# Reading a nanobody interface with a PPC domain protein

The starting design is a 119-residue nanobody modelled against a PPC domain-containing protein.

Target: MKLTNIYVFRVKPDQELSEAILKYCQAKKISSAIVFSIIGSAKNVELGFLKKLPGKFIKKKFQGPLEIVNGSGTIAQKGDQTLLHAHIQISSEKKSIGGHLISAKIFSTAEVVIGEVDQAIKRVNDKYTGLNELKIE

Starting nanobody: EVQLQESGGGLVQAGGSLRLSCAASGRSISNDIMGWFRQAPGKEREFVAEITPRDGITYYADSVKGRFTISRDNAKNTVYLQMNSLKPEDTAVYYCAALDLGPIVTLYWGQGTQVTVSS

Structure prediction before any mutation:
């Protein structure tokens, strides 16, 4: 697997981070990529936490402003669907928590670095985990 | 298996109206950001409209503001695009999209419906 292109883009105030990443990928025709970095700040964040297998998540909302200290993940395909699986770490001056990125409304900026790859990154349903797991071709 | 099926496309005269429907199956769209995109021949797929879940806030591309209205009916698991005052430049394949905001965020696409606006 080889890196073909690197993209750096900004998500602006009041834009939703997950939507912005997937819309950027659609506009650039990116279907298989690594999310190398997400940094920024958010007005509010929703994170997912896996509690049980097969796939049982709880979702929690966090009121900002919060730092997005780091984020990483993958852009993958399932049929004609594009899937973002990313984790982020958020913090205030007192607390820090990380989880699955569900949504984040941007406060000042988010800076996203993604790398497109030359092989399809796919996801298939795994019967044991109950989740869409990576399959590299 | 999640499917989005668009309908309501066709040929219409400039100044006319059409209503597109997108019926979802395999999952509920009640918690999704729902949207419409379009692709004209030789052009990139472009954003048209979207509607947020629950609070129903709408956003439109500048080219369609005041002419197009997106709406949703969660009980029917369906999203609509009312297109008024159609222009030849609205000619495109229109795609329904669902953004599932979950632990793996997923963008689903429909198969598209053709809209042709004759002068």
């Amino acid at each position: 697997m080889k890196l073909t292109n690197i993209y750096v883009f900004r998500v602006k105030p009041d834009q939703e981070l997950s939507e912005a990443i997937l819309k950027y990928c659609q506009a650039k025709k990116i279907s298989s990529a690594i999310v190398f970095s997400i940094i920024g700040s958010a007005k509010n964040v929703e994170l997912g936490f896996l509690k049980k297998l097969p796939g049982k998540f709880i979702k929690k909302k966090f009121q900002g402003p919060l730092e997005i200290v780091n984020g990483s993940g993958t852009i993958a395909q399932k049929g004609d669907q594009t899937l973002l699986h990313a984790h982020i770490q958020i913090s205030s001056e007192k607390k820090s928590i990380g989880g699955h990125l569900i949504s984040a409304k941007i406060f000042s900026t988010a800076e996203v670095v993604i790398g497109e790859v030359d092989q399809a990154i796919k996801r298939v349903n795994d019967k044991y985990t109950g989740l869409n797991e990576l399959k590299i071709e | 298996e999640v499917q989005l099926q668009e309908s309501g496309g066709g040929l219409v005269q400039a100044g006319g109206s059409l209503r597109l429907s997108c019926a979802a199956s395999g999952r509920s769209i009640s918690n999704d950001i729902m949207g419409w995109f379009r692709q004209a021949p030789g052009k990139e797929r472009e954003f048209v409209a979207e509607i947020t879940p629950r609070d129903g806030i709408t956003y439109y591309a500048d080219s369609v503001k005041g002419r197009f209205t997106i709406s949703r009916d969660n009980a029917k698991n369906t999203v609509y695009l009312q297109m008024n005052s159609l222009k030849p430049e609205d000619t495109a394949v229109y795609y329904c999209a669902a953004l599932d905001l979950g632990p793996i965020v997923t963008l689903y696409w429909g198969q598209g419906t053709q809209v042709t606006v004759s002068s």

Residues are numbered sequentially along each chain, not by an antibody scheme. The nanobody leans mainly on CDR3. Its Pro103 meets target Phe57 and His100, Ile104 lies against target Leu83, His85, Arg123 and Asn132, and the backbones of Val105 and Leu107 hydrogen-bond to target strand residues Leu84 and Thr82. Along a neighboring target helix, binder Leu99 touches Glu19, Glu50 pairs with Lys23, and framework Arg45 and Trp109 meet Gln26.

All structures and outcomes here are computed predictions, not laboratory measurements. Each mutant is built on the best design so far, the current lead, and compared with it.

## 1. Val105 to Trp

What happens when Val105 in CDR3 becomes tryptophan? Predicted affinity decreases sharply. Valine fits among target Ser18, Leu22 and Ile102 while its backbone bonds to Leu84. The mutant cannot be placed reliably, so its contacts are unknown, but an indole ring is probably too large for this space between helix and strand. The starting design remains the current lead.

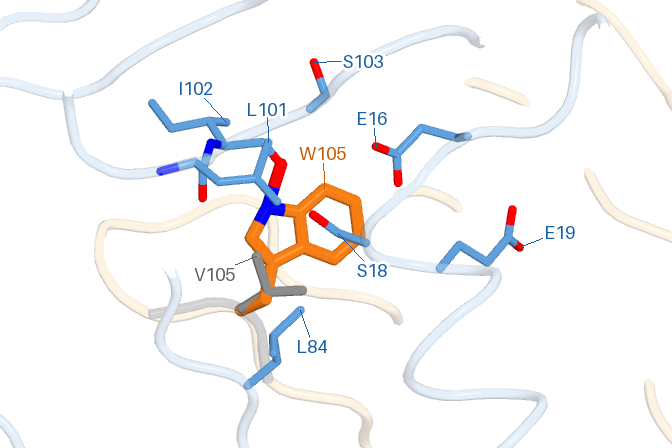
Val105 to Trp near target Ser18, Leu84 and Ile102, with the old side chain gray, the new one orange and target residues blue. The close-ups each come from a single predicted structure, whose polar contacts are dashed; only those that persist from model to model count as bonds in the text.

## 2. Ile33 to Val and Glu50 to Asp

How does the design respond to Ile33 to Val in CDR1 together with Glu50 to Asp in CDR2? Predicted binding is greatly reduced, and neither mutation is kept. Ile33 only grazes target Glu19, while Glu50 sits near that same acid and forms a salt bridge with Lys23. The shorter aspartate might struggle to reach the lysine, but the mutant has no dependable pose, and either mutation could be responsible.

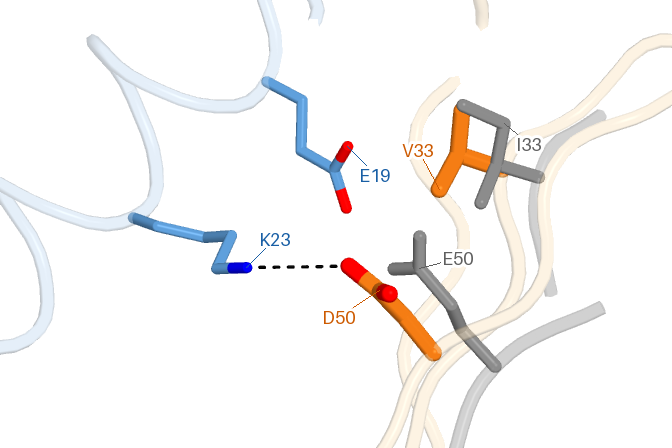
Glu50 to Asp and Ile33 to Val, shown with target Glu19 and Lys23.

## 3. Gly102 to Ala and Ile104 to Leu

What follows from Gly102 to Ala and Ile104 to Leu, both in CDR3? The pair is predicted to improve binding and becomes the current lead. Alanine gives up glycine's faint contacts with target Lys59, Leu101 and Ile102. Leucine retains target Leu83, His85 and Arg123 but not Asn132.

The wider interface shifts too. Binder Glu50 trades target Lys23 for Lys105, Phe37 reaches target Glu19, and Arg45 gains a backbone hydrogen bond with target Lys23. Binder Leu107 loses its bond to Thr82, and Trp109 leaves Gln26. A stiffer loop or a better-fitting leucine could explain the gain; this mutant cannot separate them.

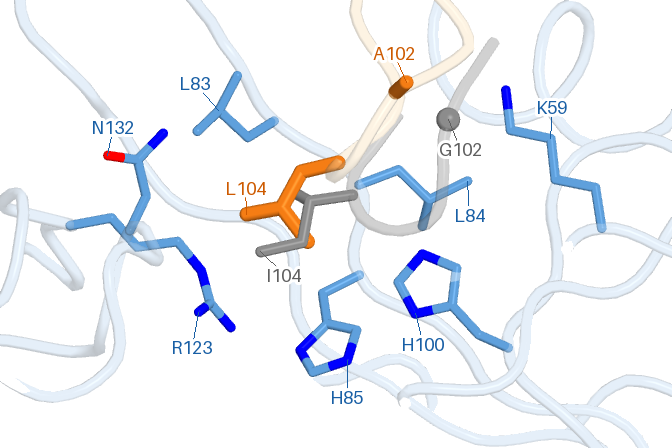
Ile104 to Leu and Gly102 to Ala, with target Lys59, Leu83, His85 and Arg123.

## 4. Asp55 to Glu

What does Asp55 to Glu do in CDR2? Predicted binding is essentially unchanged. Both acids form a salt bridge with target Lys61, whose flexible side chain can presumably accommodate either length. The current lead keeps aspartate.

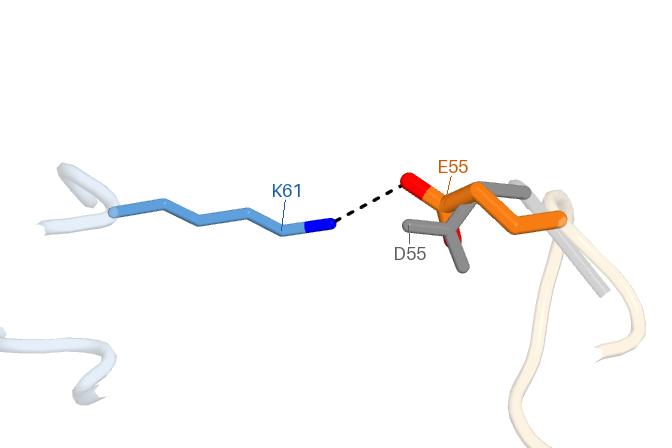
Asp55 to Glu beside target Lys61.

## 5. Leu104 to Ile and Val105 to Ile

How does CDR3 fare with Leu104 to Ile and Val105 to Ile? Predicted affinity decreases, so both are dropped. Position 104 still meets target Leu83, His85 and Arg123. Position 105 still meets Ser18, Leu22 and Ile102 and bonds to the Leu84 backbone. These unchanged contacts do not explain the loss, which might reflect altered branching at 104, extra bulk at 105, or both.

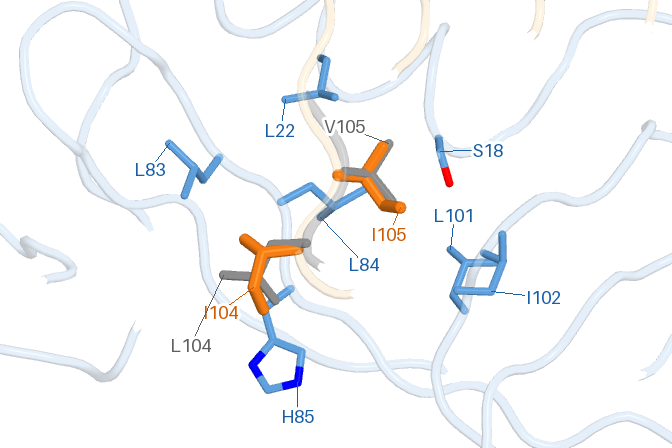
Val105 to Ile and Leu104 to Ile among target Ser18, Leu22, Leu83 and His85.

## 6. Tyr59 to Ala

What is the effect of Tyr59 to Ala in CDR2? It is predicted to impair binding, and tyrosine stays. Its ring rests against target Lys105, whereas alanine makes no lasting contact. Binder Pro103 gains target Ile102, but the salt bridges from Glu50 to target Lys105 and from Arg54 to target Glu46 disappear, as does Arg45's backbone bond with Lys23. The ring may help steady this whole edge of the interface.

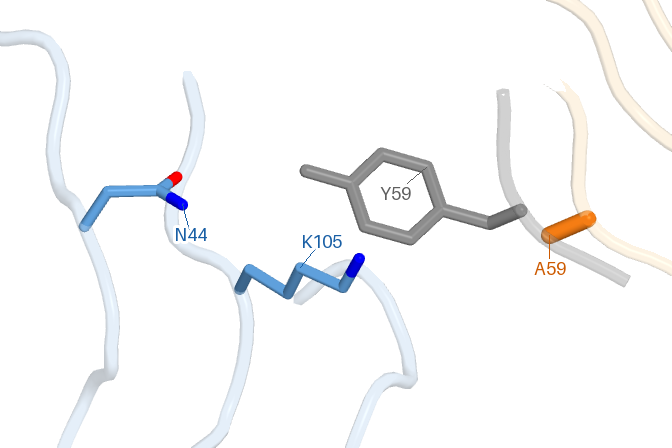
Tyr59 to Ala near target Asn44 and Lys105.

## 7. Leu101 to Arg

What comes of Leu101 to Arg in CDR3? Predicted binding is reduced, and the mutation is discarded. Arginine keeps leucine's contact with target Ile102 and adds a salt bridge with Glu46 and a backbone hydrogen bond with Lys59. Binder Thr106 also gains a bond to the target Thr82 backbone.

However, the new positive charge lies near Lys59, and binder Arg54 loses its own bridge to Glu46 while moving away from target Lys61. The arginine seems to take over an existing pairing while bringing a repulsion of its own.

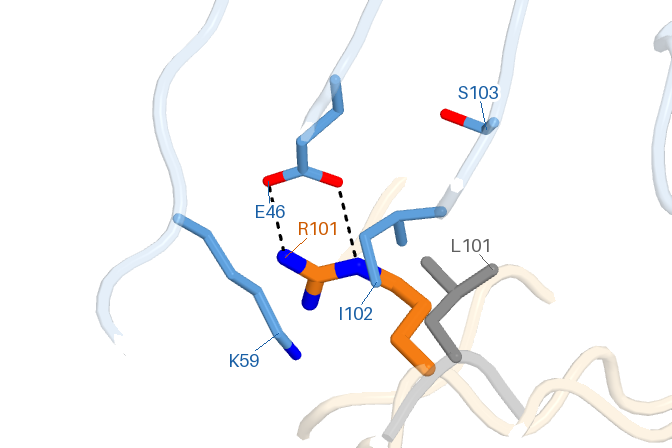
Leu101 to Arg with target Glu46, Lys59 and Ile102.

## 8. Asp55 to Trp and Val105 to Met

How do Asp55 to Trp in CDR2 and Val105 to Met in CDR3 work together? Predicted affinity falls steeply, and the current lead stands. No trustworthy pose emerges. Tryptophan cannot reproduce aspartate's salt bridge with target Lys61, and methionine may overfill valine's place beside Ser18, Leu22 and Ile102. Either could account for the result.

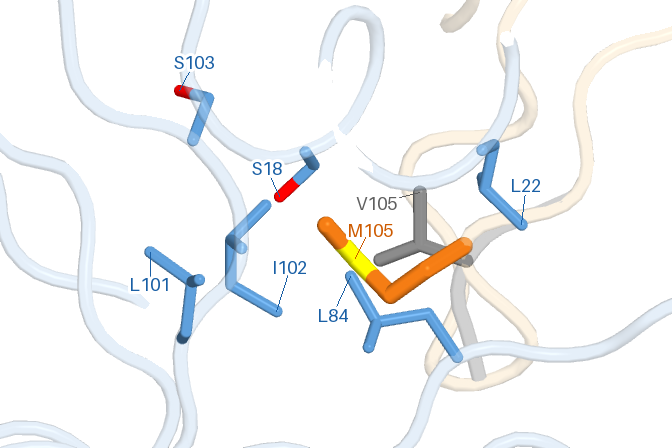
Val105 to Met, laid onto the earlier design's pose, near target Ser18, Leu22 and Ile102.

## 9. Arg54 to Ser and Leu104 to Val

What about Arg54 to Ser in CDR2 with Leu104 to Val in CDR3? This mutant is predicted to impair binding severely and is set aside. Serine only brushes target Lys61, removing a like-charge encounter but also the salt bridge with Glu46. Valine holds target Leu83 and His85 but falls short of Arg123. Binder Val105 also loses Ser18, and Leu107 loses Glu19. The smaller side chains appear to loosen the interface, though their shares are unknown.

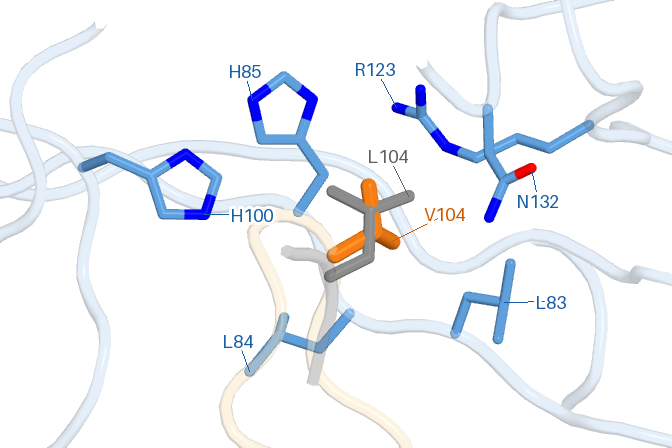
Leu104 to Val with target Leu83, His85 and Arg123.

## 10. Leu99 to Tyr and Ala102 to Ser

Where do Leu99 to Tyr and Ala102 to Ser take CDR3? Predicted affinity increases, and both enter the current lead. Leucine touches target Glu16, Ser18 and Glu19; tyrosine lies farther along the helix, against Glu19, Leu22 and Lys23. Serine lightly touches target Lys59 and Ile102, where alanine has no persistent partner.

Binder Ile33 takes over from Phe37 at Glu19, Arg45 moves its backbone bond from Lys23 to Gln26, and Glu44 pairs with target Lys29, while Glu50 releases target Lys105. An aromatic ring plausibly suits Leu22 and the hydrocarbon stems of Glu19 and Lys23, but serine may contribute too.

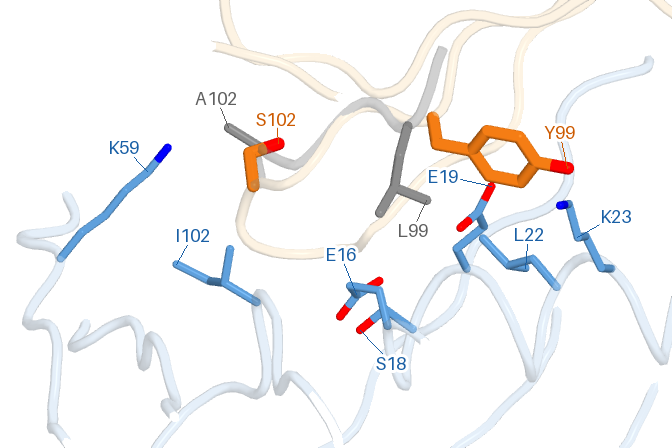
Leu99 to Tyr and Ala102 to Ser, with target Glu19, Leu22, Lys23, Lys59 and Ile102.

## 11. Val105 to Thr

What changes with Val105 to Thr in CDR3? Predicted binding is improved, making this mutant the current lead. Threonine keeps the contact with target Ser18 and the backbone bond to Leu84, and touches Leu22 in place of Ile102. It has nearly valine's shape, with a hydroxyl replacing a methyl group. That may suit a tight, partly polar site, although no new hydrogen bond appears to support the idea.

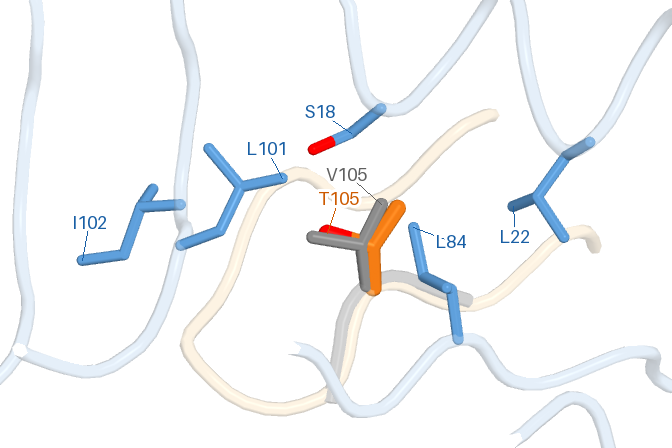
Val105 to Thr among target Ser18, Leu22, Leu84 and Ile102.

## 12. Asn31 to Ser

How does Asn31 to Ser in CDR1 affect the design? Predicted affinity decreases, so asparagine is retained. Neither residue touches the target consistently, leaving the contacts with no explanation to offer. An indirect effect on loop shape is possible.

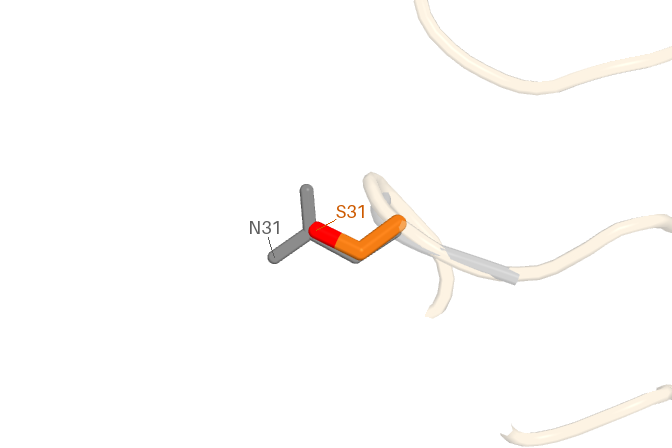
Asn31 to Ser, with no target residue close enough to draw.

## 13. Gly56 to Leu

And Gly56 to Leu in CDR2? Predicted binding stays about level, and the mutation is not adopted. Neither glycine nor leucine engages the target steadily, so the added side chain probably has room but nothing to grip.

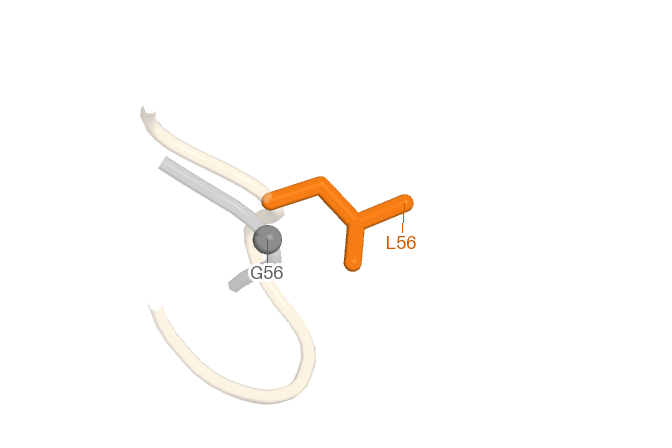
Gly56 to Leu, with no target residue within drawing range.

## 14. Leu101 to Arg and Ser102 to Ile

What results from Leu101 to Arg with Ser102 to Ile in CDR3? Predicted binding is drastically reduced, and both are rejected. In the current lead, binder Leu101 contacts target Glu16, and Ser102 skims target Leu101 and Ile102. The mutant's placement is too uncertain to read. Arginine is already unfavorable alone in an earlier lead, and a bulky isoleucine may further disturb the loop.

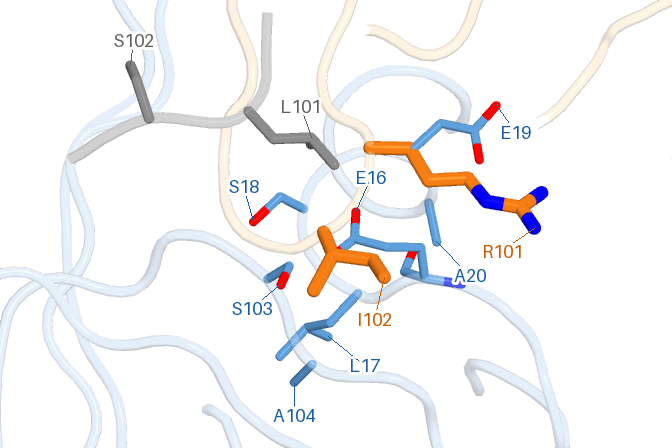
Leu101 to Arg and Ser102 to Ile, laid onto the earlier design's pose, near target Glu16, Ser18 and Glu19.

## 15. Asn31 to Ser and Gly56 to Leu

How do Asn31 to Ser and Gly56 to Leu behave in combination? Together they are predicted to impair binding, and the current lead is unchanged. Neither position holds a stable target contact before or after. The single mutants point to Ser31 as the likely cause, with Leu56 offering no rescue.

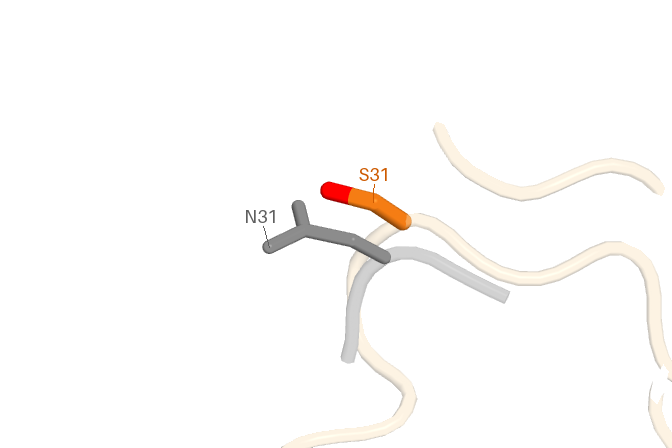
Asn31 to Ser, with no target residue near enough to show.

## 16. Glu50 to Ile and Leu104 to Tyr

What do Glu50 to Ile in CDR2 and Leu104 to Tyr in CDR3 produce? Predicted affinity decreases greatly, and neither is carried forward. Isoleucine just grazes target Glu19, ending that like-charge encounter but forfeiting Glu50's salt bridge with Lys23. Binder Tyr99 loses Lys23 as well. Tyr104 keeps target His85 and Arg123 but exchanges Leu83 and Asn132 for His100 and Leu131, suggesting that the ring cannot sit where leucine does. Either mutation could drive the loss.

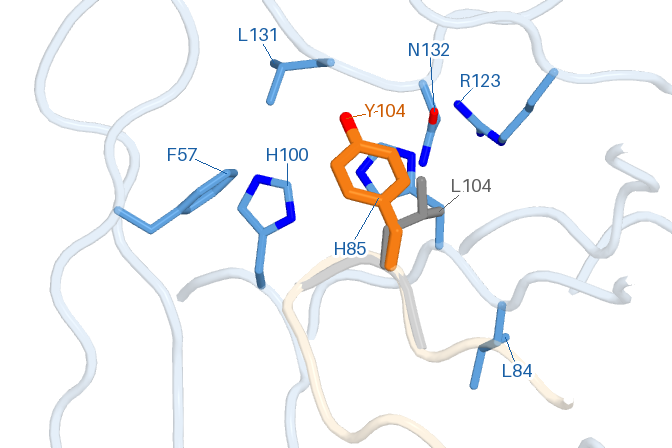
Leu104 to Tyr with target His85, His100, Arg123 and Leu131.

## What this target wants

The best design overall is mutant 11, which differs from the start by Leu99 to Tyr, Gly102 to Ser, Ile104 to Leu and Val105 to Thr. Its predicted binding is far better than the starting design's, and its interface is modelled with confidence.

Final nanobody: EVQLQESGGGLVQAGGSLRLSCAASGRSISNDIMGWFRQAPGKEREFVAEITPRDGITYYADSVKGRFTISRDNAKNTVYLQMNSLKPEDTAVYYCAAYDLSPLTTLYWGQGTQVTVSS

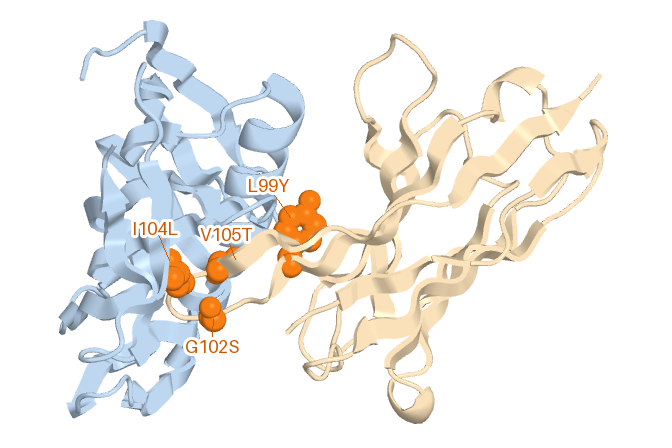
The final complex, with the target pale blue, the binder pale orange and side chains that differ from the start as orange spheres.

The predictions favor a CDR3 that hydrogen-bonds to the target's Thr82 and Leu84 backbone through positions 107 and 105, with Pro103 against Phe57 and His100. Position 105 does best with compact threonine; every mutant with a larger residue there fares worse. Leucine is preferred at 104, against Leu83, His85, Arg123 and Asn132, as is tyrosine at 99, along the helix, with a small residue at 102. Those three preferences rest on paired mutations.

Around this core, the predictions favor Glu50 near target Lys23, either acid at 55, and keeping Tyr59 and Asn31. Framework Glu44 pairs with target Lys29, while Phe37, Arg45 and Trp109 meet Gln26. The main things to avoid are bulk at 105 and arginine at 101, which lowers predicted affinity even when it forms a new salt bridge.